Designing a minibinder against the acyl-CoA thioester hydrolase YbgC

The chemical problem at this site is to satisfy an exposed edge of β-strand, whose backbone amides and carbonyls need hydrogen-bond partners, while also fitting the aromatic and aliphatic side chains beside it. The target is the acyl-CoA thioester hydrolase YbgC from Pseudomonadota, and the design is an 84-residue minibinder. All structures and effects on binding described here are computed predictions, with no laboratory measurement behind them.

The target sequence is: MTIVARNAFPVTQYRVIFGDTDAGGIVYHPRYLELAERGRNEIMRHLGLDVGHLFAKENYGLALRSCEMKFHTPALFDDLLTIQSSLGKLKAASSTWITKIKRGPVEICTVTAEIICMDRIRHQPALFPAHVMAAFQAADTIKTNPVAEVTS

The starting binder is: GLIREESFILGDRSVRIAFEDDDDDDDDDERKLKATVEVDGDVYTFNIESNDDYLIVRNPEGDNIAAPNWVFLLVINFYFRYIR

The two are predicted to dock like this:
């Protein structure tokens, strides 16, 4: 099996601004969910999906069904964060995304999101369009931990 | 029981948001809540589990209308500002 050169997911960098923080200088926790969305969107773009076109022209929405945020270490004003999303479980109408937010080696927050595909005209869940599913299936074969790929 | 309920206008939309506590919680390390958001007659429901280390928010499957992401974010922002 040949793995295509698309096996490295992009890592987004984000510099924390004052507007992201509360009065104590710690990032306001809901911002991590927004950062996770940015990470997911960058992966989809890397896979060749035009998320804006999907929403505006094809009338498919990607809605949160659930999220879990685990808070490890607070992020502070002016921290440089790395945002690394990966696709986990993939179903016909939903997908699970895991986003790790770090400052260097320090874990800041882990966001796990279940995203469902929605028909925006009918306001109902829908199967992922074929081109979206194909892109996600290609990504699902990508290894995020090269050491864990060894089977011995 | 009801923890907090607010109503407000967002743009030209009427919004009501309410948080309820489940008094039957059997683990004092974990808080379980329900949130309801009504936007111009559309009702969205959420199950919430939290402690100091995590927040889990679910818009359950079933008969509920799937929530737009801004409603989901409203629930999370309201939780951290007024409920936590």

The binder lays its fifth strand along the target's edge, with binder D53, L55, V57 and N59 pairing backbone to backbone with target F71, M69, C67 and R65, respectively. Its helix covers the neighbouring surface. There, binder N69 hydrogen-bonds to the target backbone at L62 and L64, binder F72 lies over target residues 64 to 67, and binder I76, N77 and F80 gather around target Y28, H29 and P30. This design is the first lead, and each variant is made from the current lead and compared with it.

1. The I65→D variant is predicted to engage the target about as strongly as the starting design. Binder I65 sits in a loop and has no steady contact, and the aspartate only grazes target M118, H123 and Q124. The position is probably too peripheral for the new charge to matter, and the mutation is not kept.

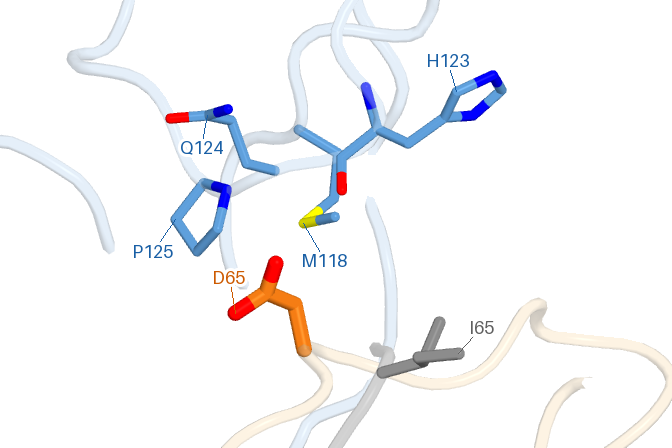
Binder I65→D is shown with the old side chain in gray, the new one in orange, and target M118, H123, Q124 and P125 in blue. Dashes in these pictures mark polar contacts in a single prediction; a bond that most other predictions lack is treated as absent in the text.

2. With F80→W, in the binder's helix, predicted binding improves. The tryptophan rests against the same target residues as the phenylalanine, Y28, H29, P30 and F71, so the likely gain is that a broader ring covers this patch more fully. Nearby packing also adjusts, with binder L55 now meeting target M69 and binder R81 meeting target Y28. This variant becomes the current lead.

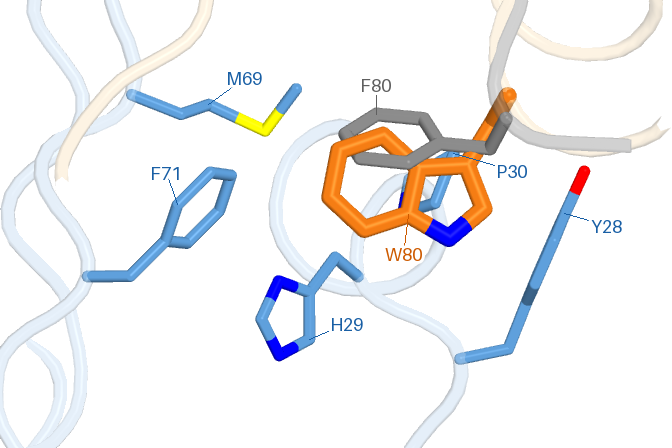
Binder F80→W is shown with target Y28, H29, P30, M69 and F71.

3. N77→H leaves an about equally good binder in the prediction. On the binder's helix, the histidine both hydrogen-bonds to target Y28 and leans against it, as the asparagine does, although a bond from the binder backbone to that tyrosine disappears. One polar side chain seems able to stand in for the other. The lead keeps N77.

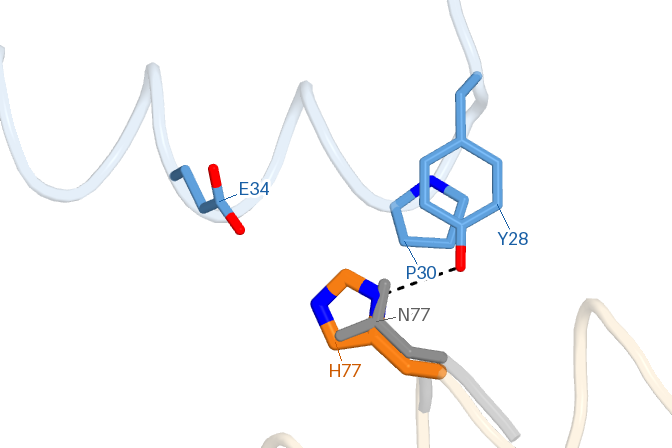
Binder N77→H is shown with target Y28, P30 and E34.

4. The variant combining L55→I in the strand with F72→Y in the helix is predicted to engage the target far less strongly than the current lead. The isoleucine preserves the leucine's contacts, while the tyrosine adds hydrogen bonds to the backbone of target R65 and S66. Binder N69, however, gives up its bonds to target L62 and L64 and turns to target E37. Accommodating the hydroxyl may disturb the seating of the helix, but this pair alone cannot assign the blame. Neither mutation is kept.

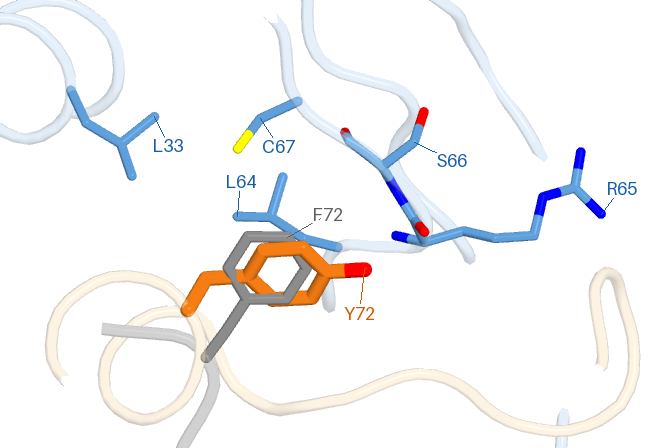
Binder F72→Y is shown with target L33, L64, R65, S66 and C67.

5. When the helix carries N69→A, predicted binding worsens. The asparagine hydrogen-bonds to the backbone of target L62 and L64, whereas a methyl group can only brush that stretch. A new backbone bond between binder A67 and target L64 apparently does not make up for the missing amide, and N69 stays.

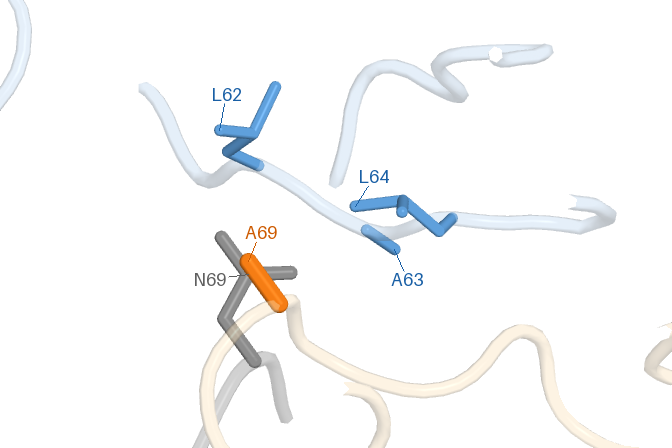
Binder N69→A is shown with target L62, A63 and L64.

6. N59→Q together with E61→N leaves predicted affinity about where it was. At the end of the binder strand, the glutamine retains the pairing with target R65 and adds a bond to the backbone of target L64. In the following loop, binder N61 loses most of the glutamate's contact with target R65. The two effects may cancel or may both be small, and the lead is unchanged.

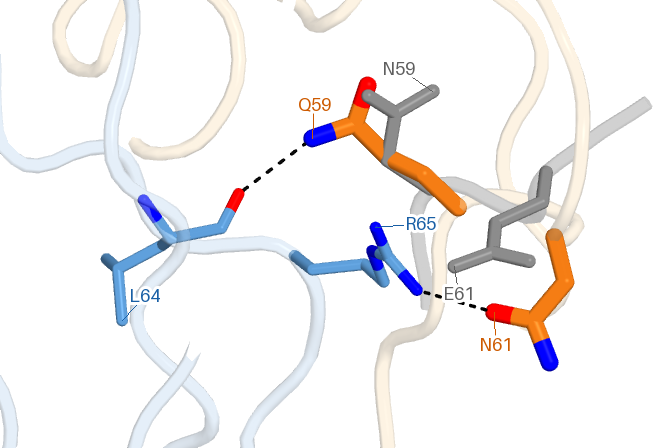
Binder N59→Q and E61→N are shown with target L64 and R65.

7. The binder's N64→L variant is expected to hold the target about as tightly as the current lead does. This loop position goes from no consistent contact to a glancing one with target Q124 and P125. Presumably too little of the leucine is buried to pay a hydrophobic dividend, so this variant is set aside.

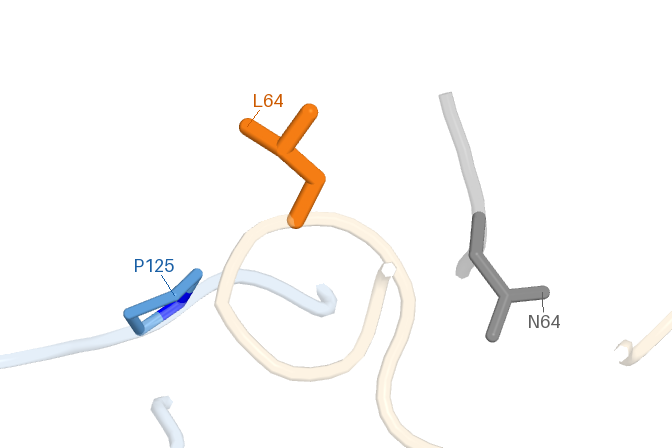
Binder N64→L is shown with target P125, the old binder laid onto the new pose.

8. For F72→Y combined with the reversion W80→F, modelled binding worsens greatly. The tyrosine bonds to the backbone of target R65 but no longer covers target C67, and the smaller ring at binder position 80 loses target Y28. Undoing the tryptophan should account for some of the drop. Still, both tyrosine variants fare badly and both lose the bond from binder N69 to target L62, which casts suspicion on the hydroxyl. The lead retains F72 and W80.

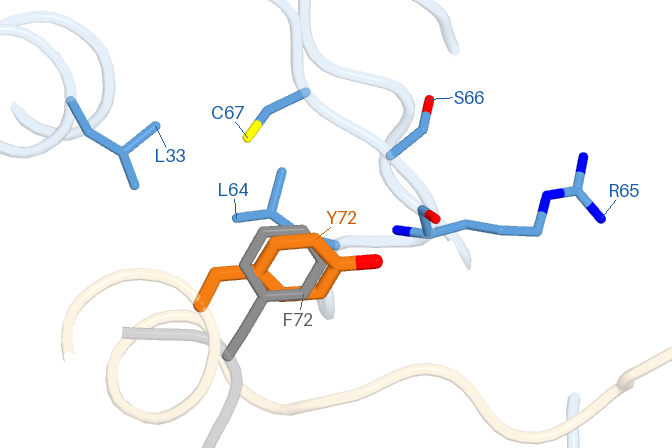
Binder F72→Y is shown with target L33 and residues L64 to C67.

9. D52→L with L55→K makes a far weaker binder by prediction. Binder D52, in a loop, has only a faint contact with target F71 to lose. On the strand, the lysine keeps the backbone bond to target M69 but not the leucine's packing against target M69 and F71, and binder W80 also parts from F71. The likelier cause is a charge breaking up this nonpolar cluster, although the two mutations are not separated. Both are discarded.

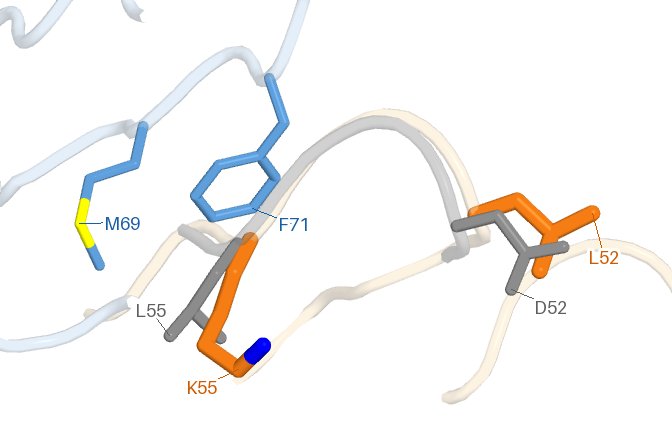
Binder L55→K and D52→L are shown with target M69 and F71.

10. The L55→I variant, now on its own, is computed to engage the target about as strongly as the current lead. Isoleucine maintains the backbone bond to target M69 and the packing against M69 and F71, so either aliphatic shape appears to serve. This points to F72→Y as the main source of the loss in variant 4. The lead keeps L55.

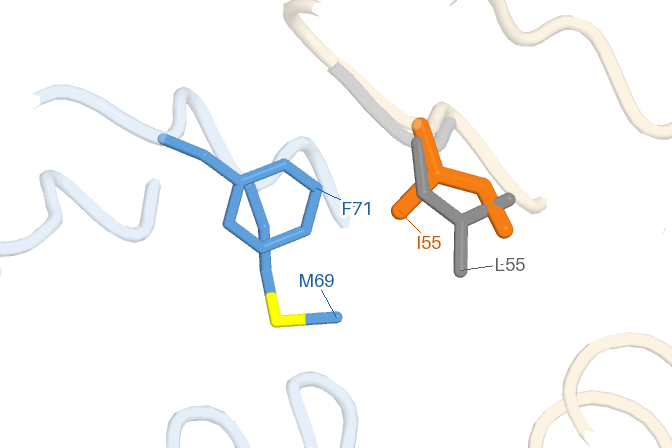
Binder L55→I is shown with target M69 and F71.

11. With N69→K and W80→F, both in the helix, predicted binding falls steeply. The lysine forms a salt bridge with target E37 in place of the asparagine's bonds to the target backbone. The phenylalanine touches the same residues as the tryptophan, but binder L55 loses its packing against target M69. Earlier variants suggest that giving up either N69 or W80 has a cost, and the salt bridge evidently fails to cover it. Neither mutation goes forward.

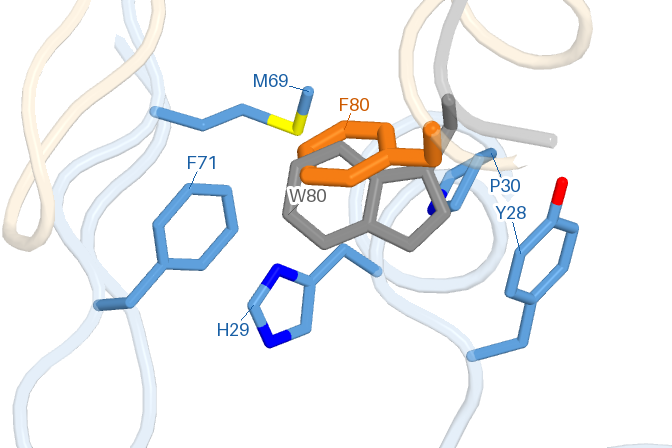
Binder W80→F is shown with target Y28, H29, P30, M69 and F71.

12. E61→W leaves the design an equally good binder, as far as the prediction can tell. The glutamate in this binder loop lies against target R65, whereas the much larger tryptophan hardly touches it. A big ring presumably helps only where it has a surface to settle on, and E61 remains.

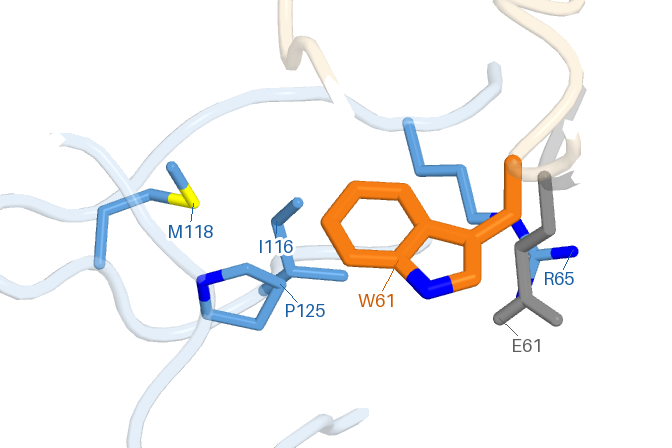
Binder E61→W is shown with target R65, I116, M118 and P125.

13. The R81→D variant is predicted to bind about as well as the current lead. Near the end of the binder's helix, both side chains rest against target Y28, and the aspartate adds a hydrogen bond to it. Tolerance of a full charge reversal suggests that electrostatics count for little here. The mutation is not adopted.

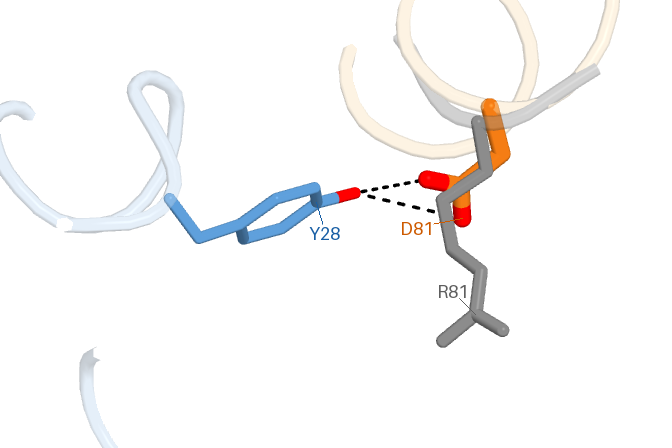
Binder R81→D is shown with target Y28.

14. After V57→L, in the middle of the binder's pairing strand, computed binding holds. Both residues meet target C67 through a main-chain hydrogen bond, and the extra carbon brings no new packing. A modest increase in size seems to be accommodated without reward, so V57 stays.

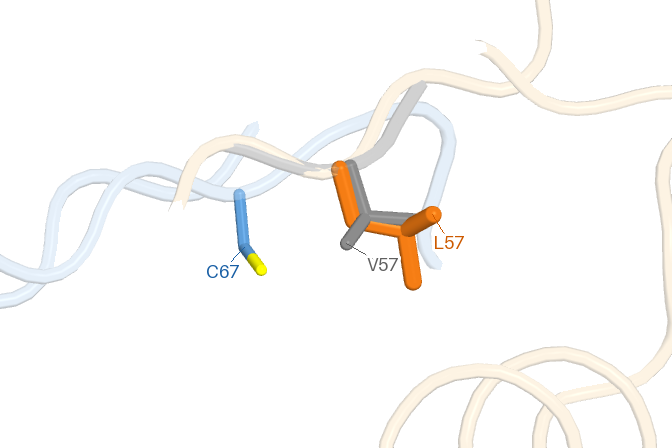
Binder V57→L is shown with target C67.

15. V57→W with R58→S gives a much weaker predicted binder. The tryptophan keeps the backbone bond and now presses against target C67, while the serine largely gives up the arginine's contact with target S66. Further away, packing is lost between binder L55 and target M69, and between binder R81 and target Y28. The indole may wedge the surfaces apart, the arginine may be missed, or both. The pair is rejected.

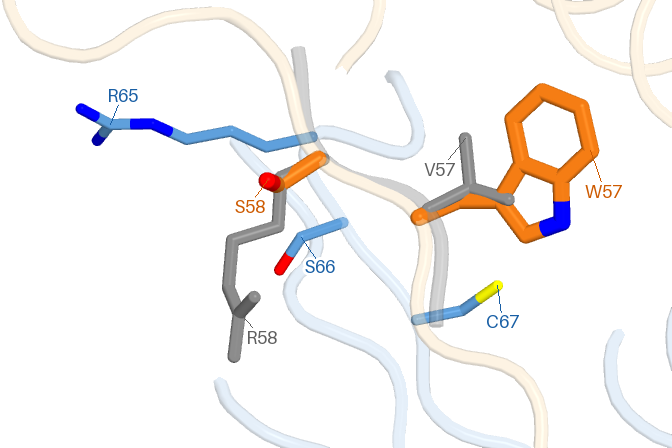
Binder V57→W and R58→S are shown with target R65, S66 and C67.

16. The I76→A variant is modelled as engaging the target far less strongly than the current lead. Either residue on the binder's helix touches target P30, so the contacts at this position do not explain the size of the loss. A reasonable inference is that removing three carbons leaves the interface underfilled and lets the helix shift, consistent with binder N69 losing its bond to target L62. The lead retains I76.

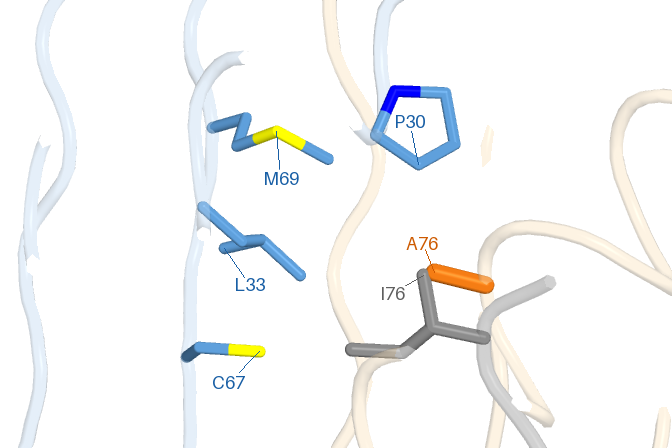
Binder I76→A is shown with target P30, L33, C67 and M69.

17. When the binder takes I56→R and N64→L together, predicted binding improves. The isoleucine on the strand merely lies against target E68, and the arginine keeps that contact while adding a salt bridge. Binder R58 also gains a salt bridge to target E114, though it comes close to the like charge of target R65. The new leucine only skims target P125 and makes no clear difference alone in variant 7, so the arginine is the probable source of the gain. Both mutations join W80 in the current lead.

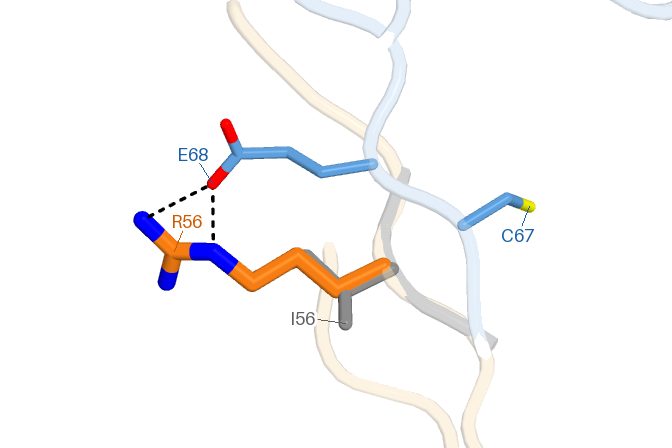
Binder I56→R is shown with target C67 and E68.

18. K32→L with N59→L leaves a weaker binder in the prediction. Position 32, on the binder's third strand, has no steady target contact either way. Binder L59 keeps the strand pairing with target R65 but trades a further hydrogen bond to that arginine for packing. Around it, binder R58 loses its bridge to target E114, binder E61 gains one to target R65, and binder L64 settles against target I116 and P125. These mixed changes single out no cause, and an effect of K32→L on the binder's own fold remains possible. Neither mutation is kept.

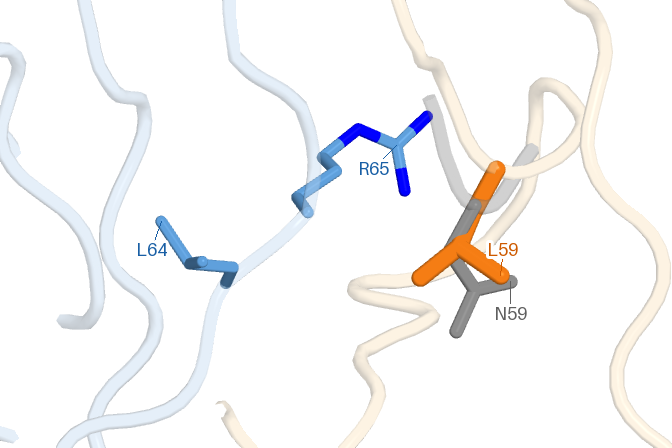
Binder N59→L is shown with target L64 and R65.

19. The binder's L64→T variant is predicted to engage the target about as strongly as the current lead. Threonine, like leucine, only brushes target P125, in keeping with a permissive loop position. The bridge from binder R58 to target E114 disappears here without a clear penalty, which argues against its being the main explanation for either of the previous two outcomes. The lead is unchanged.

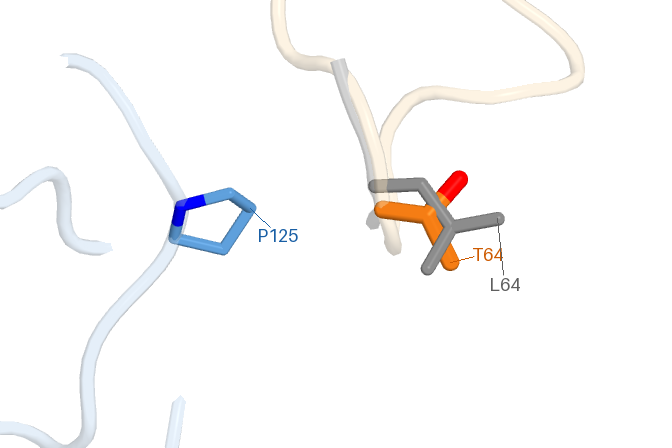
Binder L64→T is shown with target P125.

The best design overall is variant 17, which carries I56→R, N64→L and F80→W. It is predicted to bind better than the starting design, and its interface is modelled with confidence.

Its sequence is: GLIREESFILGDRSVRIAFEDDDDDDDDDERKLKATVEVDGDVYTFNIESNDDYLRVRNPEGDLIAAPNWVFLLVINFYWRYIR

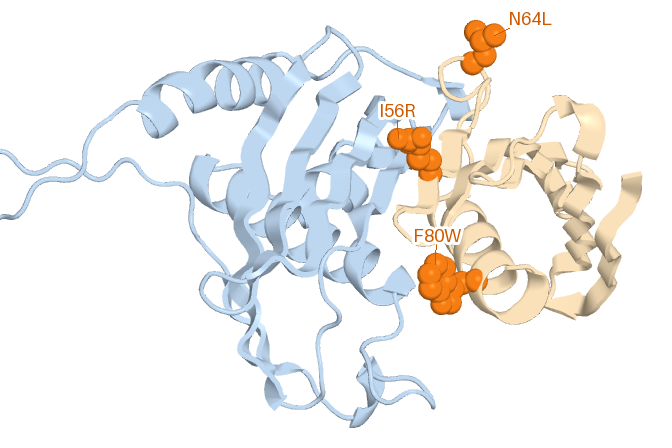
The whole final complex is shown with the target in pale blue, the binder in pale orange, and the side chains that differ from the start as orange spheres.

What the predictions favor against YbgC is a strand paired with the target edge from R65 to F71, backed by a closely fitted helix. On the strand, binder position 55 suits an aliphatic residue, leucine or isoleucine, against target M69 and F71. Binder position 56 appears to benefit from an arginine opposite target E68, and binder position 57 accepts valine or leucine. On the helix, the preferred binder residues are asparagine at 69, bonding to the target backbone at L62 and L64; phenylalanine at 72, lying over the target strand; isoleucine at 76, against target P30; and tryptophan at 80, spanning target Y28, H29, P30 and F71.

The predictions argue against trimming binder positions 69 or 76 to alanine, and against adding a hydroxyl at 72. Lysine at 55 or 69, tryptophan at 57, serine at 58 and leucine at 59 also deserve caution, although each appears only alongside another mutation. Binder loop positions 61, 64 and 65 and helix positions 77 and 81 tolerate the substitutions tried, with no evident gain. An extra hydrogen bond or salt bridge is no guarantee of better predicted binding here, and it seems worth having only when the nonpolar packing and the bonds to the target backbone stay intact.